Client: What chemical problem does this site on the bacterial SbsA Ig-like domain-containing protein pose for a nanobody?

Consultant: It is mostly loops, with greasy methionine and tryptophan side chains among charged and polar ones. A binder has to cover the former while satisfying the latter. All structures and binding effects here are computed estimates, which only experiments could confirm.

Client: Here is the target: MKKTHAITLAASLGVALAYGAGNEITVGNMPPSVVKTVPACGDTEVDPDLKEITVTFSKDMMTEKMWSVCQISSEHYPKRRKDLFYRDGRTFVFPVILKPGKTYVMWFNRAQYNSFRDTGNRPAVPYQLVFKTKDK

And the starting nanobody: EVQLVESGGGLVQAGGSLRLFCAASGFTISDFYVAWLRQAPGKRREWVALINLRGATYYADSVKDRFTISRDNAKNTVSLQMNSLKPEDTAIYFCARFGANTPPLWGQGTQVTVSS

Folding the sequences together gives this model.
């Protein structure tokens, strides 16, 4: 794990801090972010036969049972078809059964539920996925 | 009802060693990732070491080869052996539990002070 605790201070300085572990901002010492989802967030024409939702992170993640997927309501949360897993070091897979004509909302991390974490134990920036399946 | 309690902190001279313990109650420690983190005065909390469900271990670069995390399932504890201590290792050390769809659980912390 790299030292990352001066993020706000480093941003205000515009360069690496004078000393202390983790005072320089690097790709490796910043939290992971979601860089891609399937389906794309905001997609309103998702095939209801889609068998899995995928989330790709910007960095290598801790992959063994280390995730927090949160609902806003049971009505807008997809039914899980099989166990959740990582396909590789960065791509998380949520196998699903979707219904046609339905809007789904999922959070990947929230403030209290933040177990999507990189290999340095940094929680990923919370990400909301919203999509709607086709009516047919 | 679930908790983590750290112990073993204290004052030690540079170059010395110290062993910290993290005792879990209300849950089985081997069902979760357990990490040691530390916070020095005026600094953000940083991770130090982590042990996963299968016993695999991970370390921050600053402590690699000096610190060893281990787990005792029979005692439901995780420990941190700290060797070759430096003044820069002075901090409050916390243990924490992480896992799928559960919020992190933190101990209260134990102070480690390394004098030159």
């Amino acid at each position: 794990m790299k030292k990352t605790h001066a993020i706000t201070l480093a941003a205000s300085l515009g360069v690496a801090l004078a000393y202390g572990a983790g005072n320089e901002i690097t790709v490796g010492n910043m939290p992971p972010s979601v860089v891609k989802t399937v389906p794309a967030c905001g997609d309103t024409e998702v095939d209801p036969d889609l068998k899995e939702i995928t989330v790709t992170f910007s960095k290598d993640m801790m992959t063994e049972k280390m995730w927090s997927v949160c609902q806003i309501s049971s009505e807008h949360y997809p039914k899980r078809r099989k166990d959740l897993f990582y396909r590789d070091g960065r791509t998380f897979v949520f196998p699903v059964i979707l219904k046609p004509g339905k809007t789904y909302v999922m959070w990947f991390n929230r403030a209290q539920y933040n177990s999507f974490r990189d290999t340095g134990n940094r929680p990923a920036v919370p990400y909301q996925l919203v999509f709607k399946t086709k009516d047919k | 009802e679930v908790q983590l309690v750290e112990s073993g902190g204290g004052l030690v001279q540079a170059g010395g060693s110290l062993r910290l313990f993290c005792a879990a109650s209300g849950f089985t420690i081997s069902d979760f990732y357990v990490a040691w983190l530390r916070q020095a005065p005026g600094k953000r909390r940083e991770w130090v070491a982590l042990i996963n469900l299968r016993g695999a271990t991970y370390y921050a670069d600053s402590v690699k080869d000096r610190f060893t995390i281990s787990r005792d399932n029979a005692k439901n504890t995780v420990s941190l052996q700290m060797n070759s201590l430096k003044p820069e290792d002075t901090a409050i050390y916390f243990c924490a539990r992480f896992g799928a769809n559960t919020p992190p659980l933190w101990g209260q912390g134990t102070q480690v002070t390394v004098s030159s």

Consultant: Numbering is sequential along each chain, with no antibody scheme. Initially, the binder's CDR1 and CDR2 loops meet target Met62 and Glu64, while CDR3 reaches Lys65 through Trp67 and Tyr113 through Asn121. Each round is compared with the working design, the best so far.

Client: What does Pro104Gln in CDR3 do?

Consultant: Predicted affinity decreases. Proline rests against target Asn114, whereas the glutamine variant has no reliable pose. Losing the rigid ring may loosen the loop in this setting.

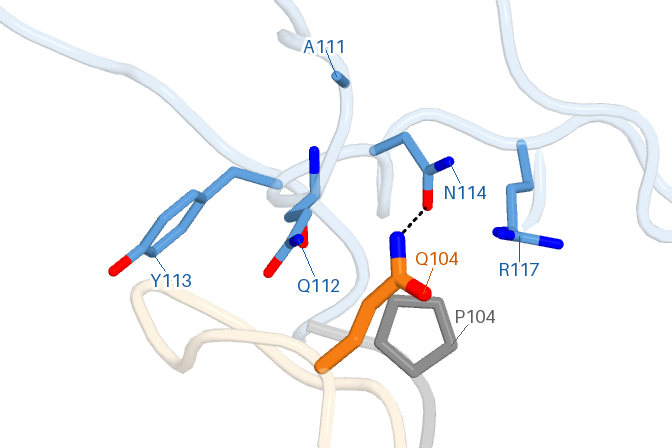
Pro104Gln near target Gln112 and Asn114, with the old side chain gray, the new one orange and target residues blue. These views use one predicted model apiece and draw its polar contacts as dashes; the text follows the consensus of the predictions, so the two can differ.

Client: And Leu50Asn/Gly99Asp/Ala100Phe, across CDR2 and CDR3?

Consultant: That comes out behind in the prediction. Leu50 lies against target Met62 and Asn121, Gly99's backbone hydrogen-bonds to Ser115, and Ala100 touches Lys65 and Trp67. The variant cannot be placed with confidence, and no single edit can be blamed.

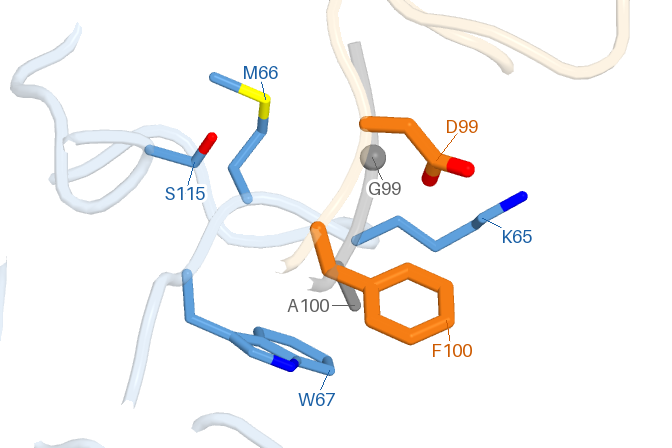
Gly99Asp and Ala100Phe beside target Lys65, Trp67 and Ser115.

Client: How about Tyr33Ser/Ala100Pro, in CDR1 and CDR3?

Consultant: Predicted affinity increases, making this the working design. Serine gives up tyrosine's packing on target Met62, Glu64 and Met66 and its hydrogen bond to Glu64's backbone. Proline stays against Lys65 and Trp67, without alanine's backbone bond to Lys65. Binder Leu53 now meets Glu64, and Tyr58 meets Met62 and Thr119, while Leu50 leaves Asn121. Perhaps serine lets CDR2 settle closer, or proline stiffens CDR3; the effects aren't separated.

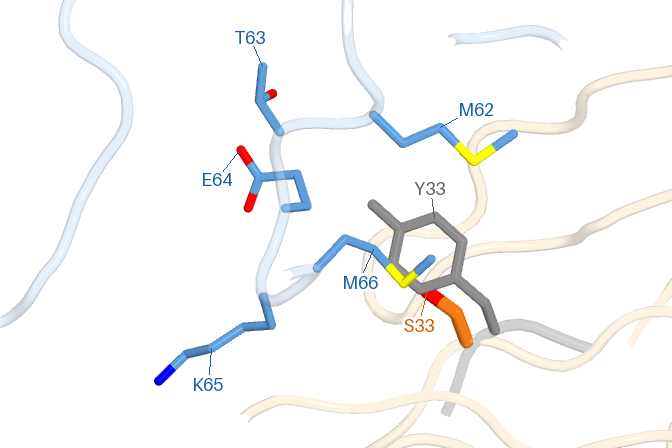
Tyr33Ser beside target Met62, Glu64 and Met66.

Client: What happens with Leu50Phe/Pro100Leu?

Consultant: It is predicted to bind far more weakly, and no dependable pose emerges. Both edits add bulk where packing already exists, against target Met62 and against Lys65 and Trp67, so crowding is plausible.

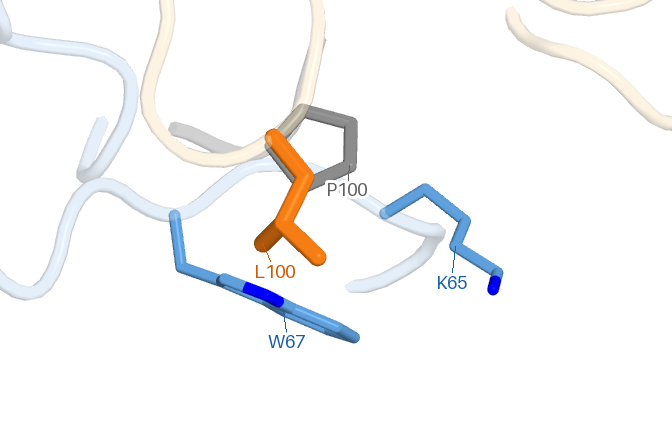
Pro100Leu near target Lys65 and Trp67, with the variant laid onto the earlier design's pose.

Client: And Pro100Tyr/Pro103Gly?

Consultant: This pair is far inferior by the score. The prolines lie against target Lys65 and Trp67, and Tyr113, respectively. The variant's placement is uncertain, but removing both rings could make CDR3 floppier.

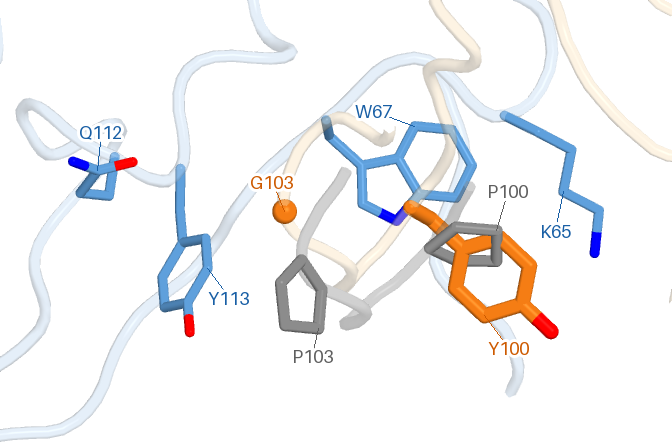
Pro100Tyr and Pro103Gly near target Lys65, Trp67 and Tyr113.

Client: What about Arg54Tyr in CDR2?

Consultant: It falls behind in the prediction. Tyrosine still contacts target Glu64, but being neutral it cannot keep arginine's salt bridge, which probably accounts for the cost here.

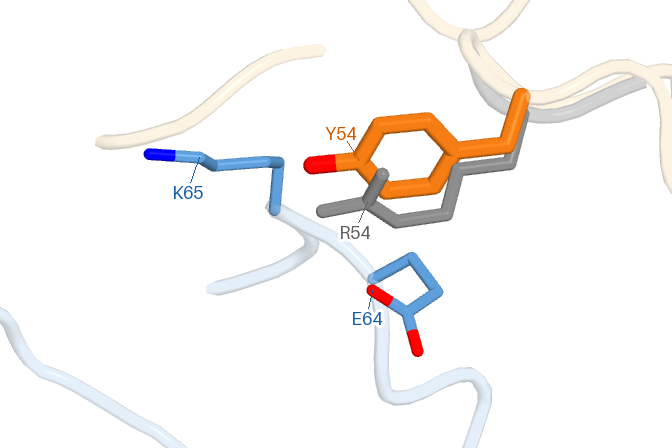
Arg54Tyr beside target Glu64 and Lys65.

Client: How does Asn101Thr in CDR3 fare?

Consultant: Predicted affinity decreases sharply. Asn101 hydrogen-bonds to the backbone of target Trp67 and Val69, while the threonine variant finds no convincing pose. Threonine branches next to the main chain and may not suit this loop's shape.

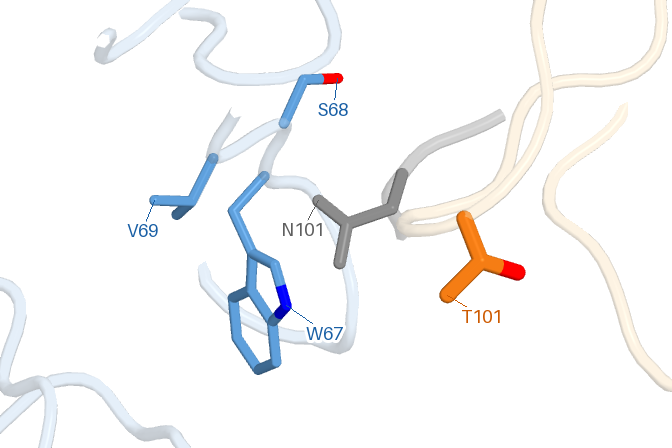
Asn101Thr near target Trp67, Ser68 and Val69.

Client: And Ala56Arg in CDR2?

Consultant: It is superior by the score and is carried forward. Neither residue holds a steady target contact, so contacts don't explain the gain. Longer-range attraction to the negative charge of target Glu64 is one possibility.

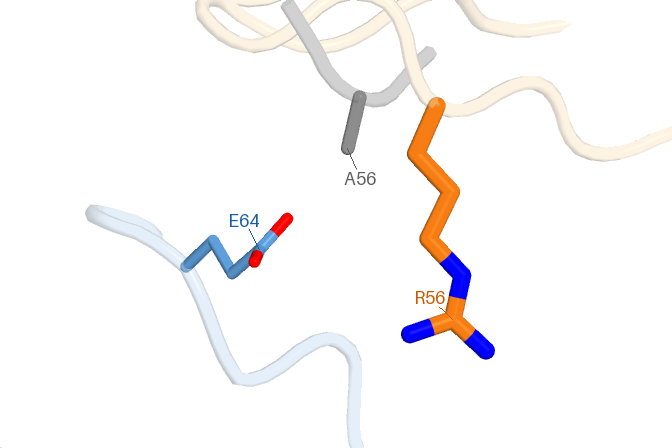
Ala56Arg with target Glu64.

Client: What does Gly99Pro do?

Consultant: The variant lands far behind in the prediction, without a trustworthy pose. Glycine's backbone hydrogen-bonds to target Ser115. Proline lacks an amide hydrogen and restricts backbone angles, either of which could disrupt that arrangement.

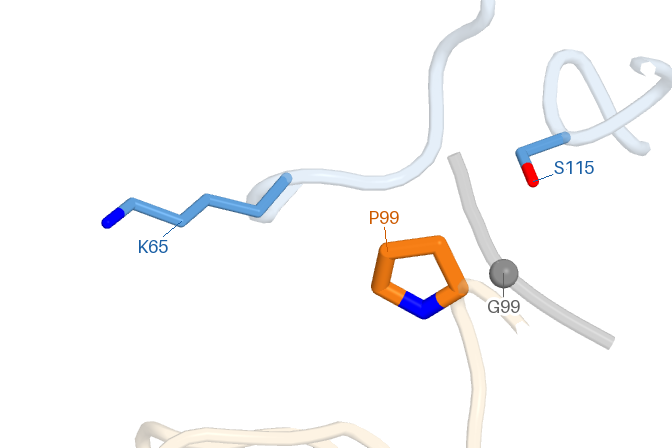
Gly99Pro near target Lys65 and Ser115.

Client: What about Arg54Tyr/Phe98Tyr/Pro104Gln?

Consultant: This is predicted to bind more tightly and becomes the working design. Tyr98 keeps phenylalanine's packing on target Met66 and Arg117 and adds a hydrogen bond to Asn121. Where Pro104 by now only grazes the target, Gln104 bonds backbone to backbone with Gln112 and also hydrogen-bonds to Asn114. Tyr54 touches Glu64 without the salt bridge. Binder Leu53 loses Glu64, and Asn101 loses both its bonds.

Two of these edits each lower predicted affinity alone, in earlier backgrounds. That makes Tyr98's hydroxyl a tempting explanation, but it is never tested alone, so the credit belongs to the combination.

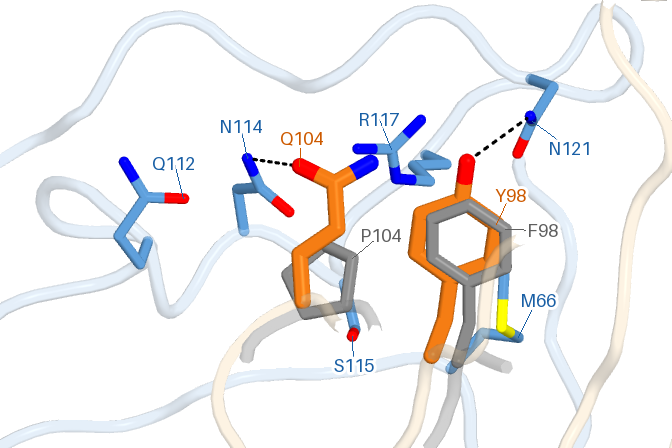
Phe98Tyr and Pro104Gln among target Met66, Gln112, Asn114, Arg117 and Asn121.

Client: How does Ser33Trp/Tyr58Ile do?

Consultant: Predicted affinity decreases greatly. Tryptophan replaces serine's faint contacts with packing on target Met62 and Met66 and a bond to Glu64's backbone, and framework Trp47 gains a bond to Gly120. However, Ile58 only brushes Met62, which tyrosine covers, and Pro103 leaves Gln112. The added contacts apparently fail to compensate.

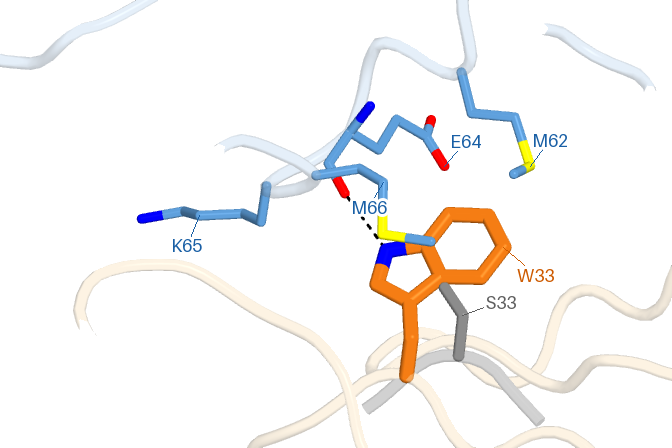
Ser33Trp beside target Met62, Glu64 and Met66.

Client: And Leu50Ile/Tyr98Ile?

Consultant: It is much inferior by the score, with no credible pose. Ile98 has neither the ring that lies on target Met66 and Arg117 nor a hydroxyl for Asn121. The different branching at 50 may also fit Met62 poorly.

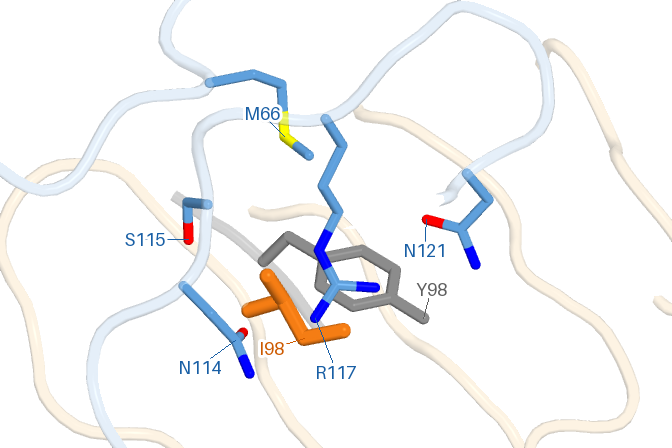
Tyr98Ile near target Met66, Arg117 and Asn121.

Client: What about Tyr54Gln?

Consultant: It is predicted to bind more weakly. Glutamine still touches target Glu64, but the pose shifts. Offering neither arginine's charge nor tyrosine's broad ring, it may hold that spot less firmly.

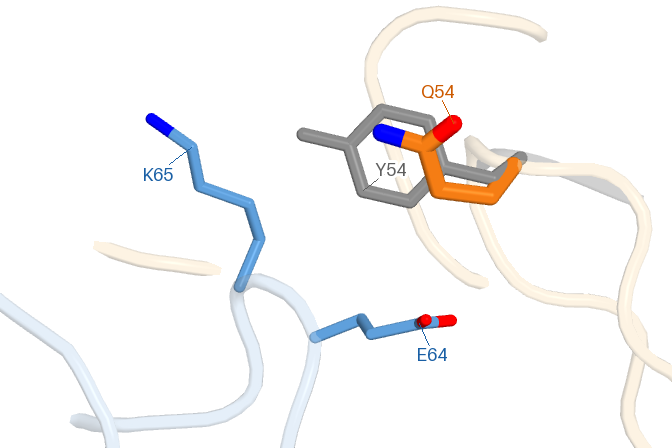
Tyr54Gln beside target Glu64 and Lys65.

Client: And Arg56Gly?

Consultant: That comes out well behind in the prediction. Arginine now skims target Glu64, while glycine makes no lasting contact. Binder Trp47 gains Met62 and Pro103 loses Gln112. Since arginine also beats alanine, its charge may matter more than its slight contact suggests, though glycine could also loosen CDR2.

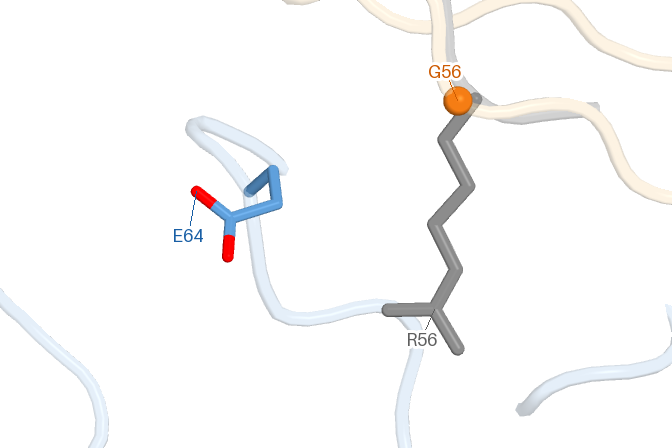
Arg56Gly with target Glu64.

Client: What does Pro100Leu do alone?

Consultant: Predicted affinity decreases steeply. Leucine contacts target Lys65 and Trp67 just as proline does, while binder Trp47 again gains Met62 and Pro103 loses Gln112. Keeping the same partners is not enough; proline's compactness or rigidity probably matters.

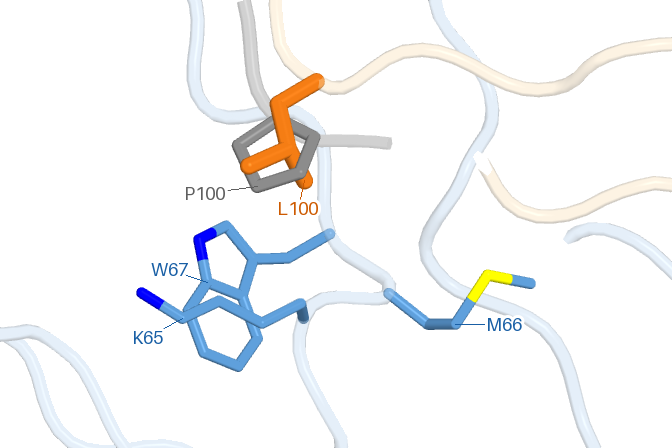
Pro100Leu beside target Lys65, Met66 and Trp67.

Client: And Ser33Tyr/Asn52Gly/Gln104Gly?

Consultant: It is predicted to bind much more weakly, and its pose is unresolved. The edits restore bulk at 33 and remove the side chains of Asn52, which hydrogen-bonds to target Glu64, and Gln104, which bonds to Asn114. Any of them could contribute.

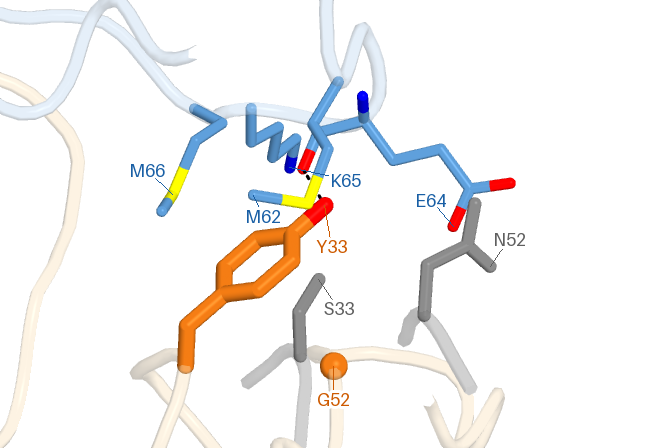
Ser33Tyr and Asn52Gly near target Met62, Glu64 and Met66.

Client: Which design is best overall?

Consultant: The one carrying Tyr33Ser/Arg54Tyr/Ala56Arg/Phe98Tyr/Ala100Pro/Pro104Gln. It is far superior to the start by the score, and its modelled interface is confident.

Its sequence is: EVQLVESGGGLVQAGGSLRLFCAASGFTISDFSVAWLRQAPGKRREWVALINLYGRTYYADSVKDRFTISRDNAKNTVSLQMNSLKPEDTAIYFCARYGPNTPQLWGQGTQVTVSS

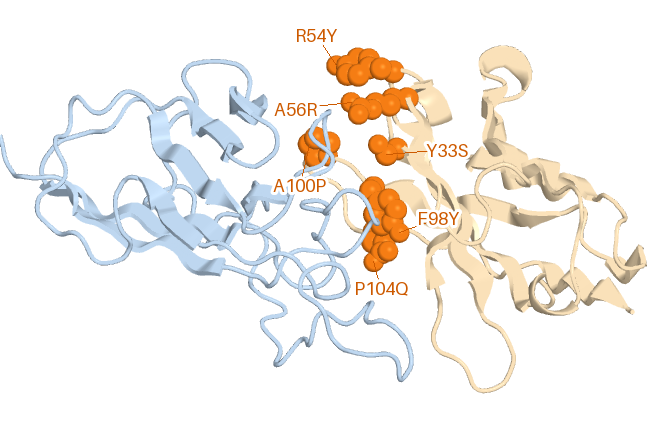
The whole final complex, with the target pale blue, the binder pale orange and side chains that differ from the start as orange spheres.

Client: So what does this target want from a binder?

Consultant: The predictions favor hydrophobic cover for target Met62, from binder Leu50 and Tyr58, with framework Trp47 against Gly120 and Asn121. Around target Glu64 they favor a hydrogen-bonding Asn52, a large side chain at 54 and a positive Arg56 nearby, with Leu53 against Lys65 and a small residue at 33. At 54, arginine beats tyrosine in a direct swap, though tyrosine serves in the best combination.

In CDR3, they favor Tyr98, with a ring for target Met66 and Arg117 and a hydroxyl for Asn121; glycine at 99 beside Ser115; compact proline at 100 against Lys65 and Trp67; and Pro103 on Gln112 and Tyr113. Gln104 supplies bonds to Gln112 and Asn114, but is favored only in combination.

They argue against bulk at 100, proline at 99, threonine at 101, glutamine at 54 and glycine at 56. The preferences at 33, 50, 52, 58, 98 and 103 are less certain, because those positions change only alongside others.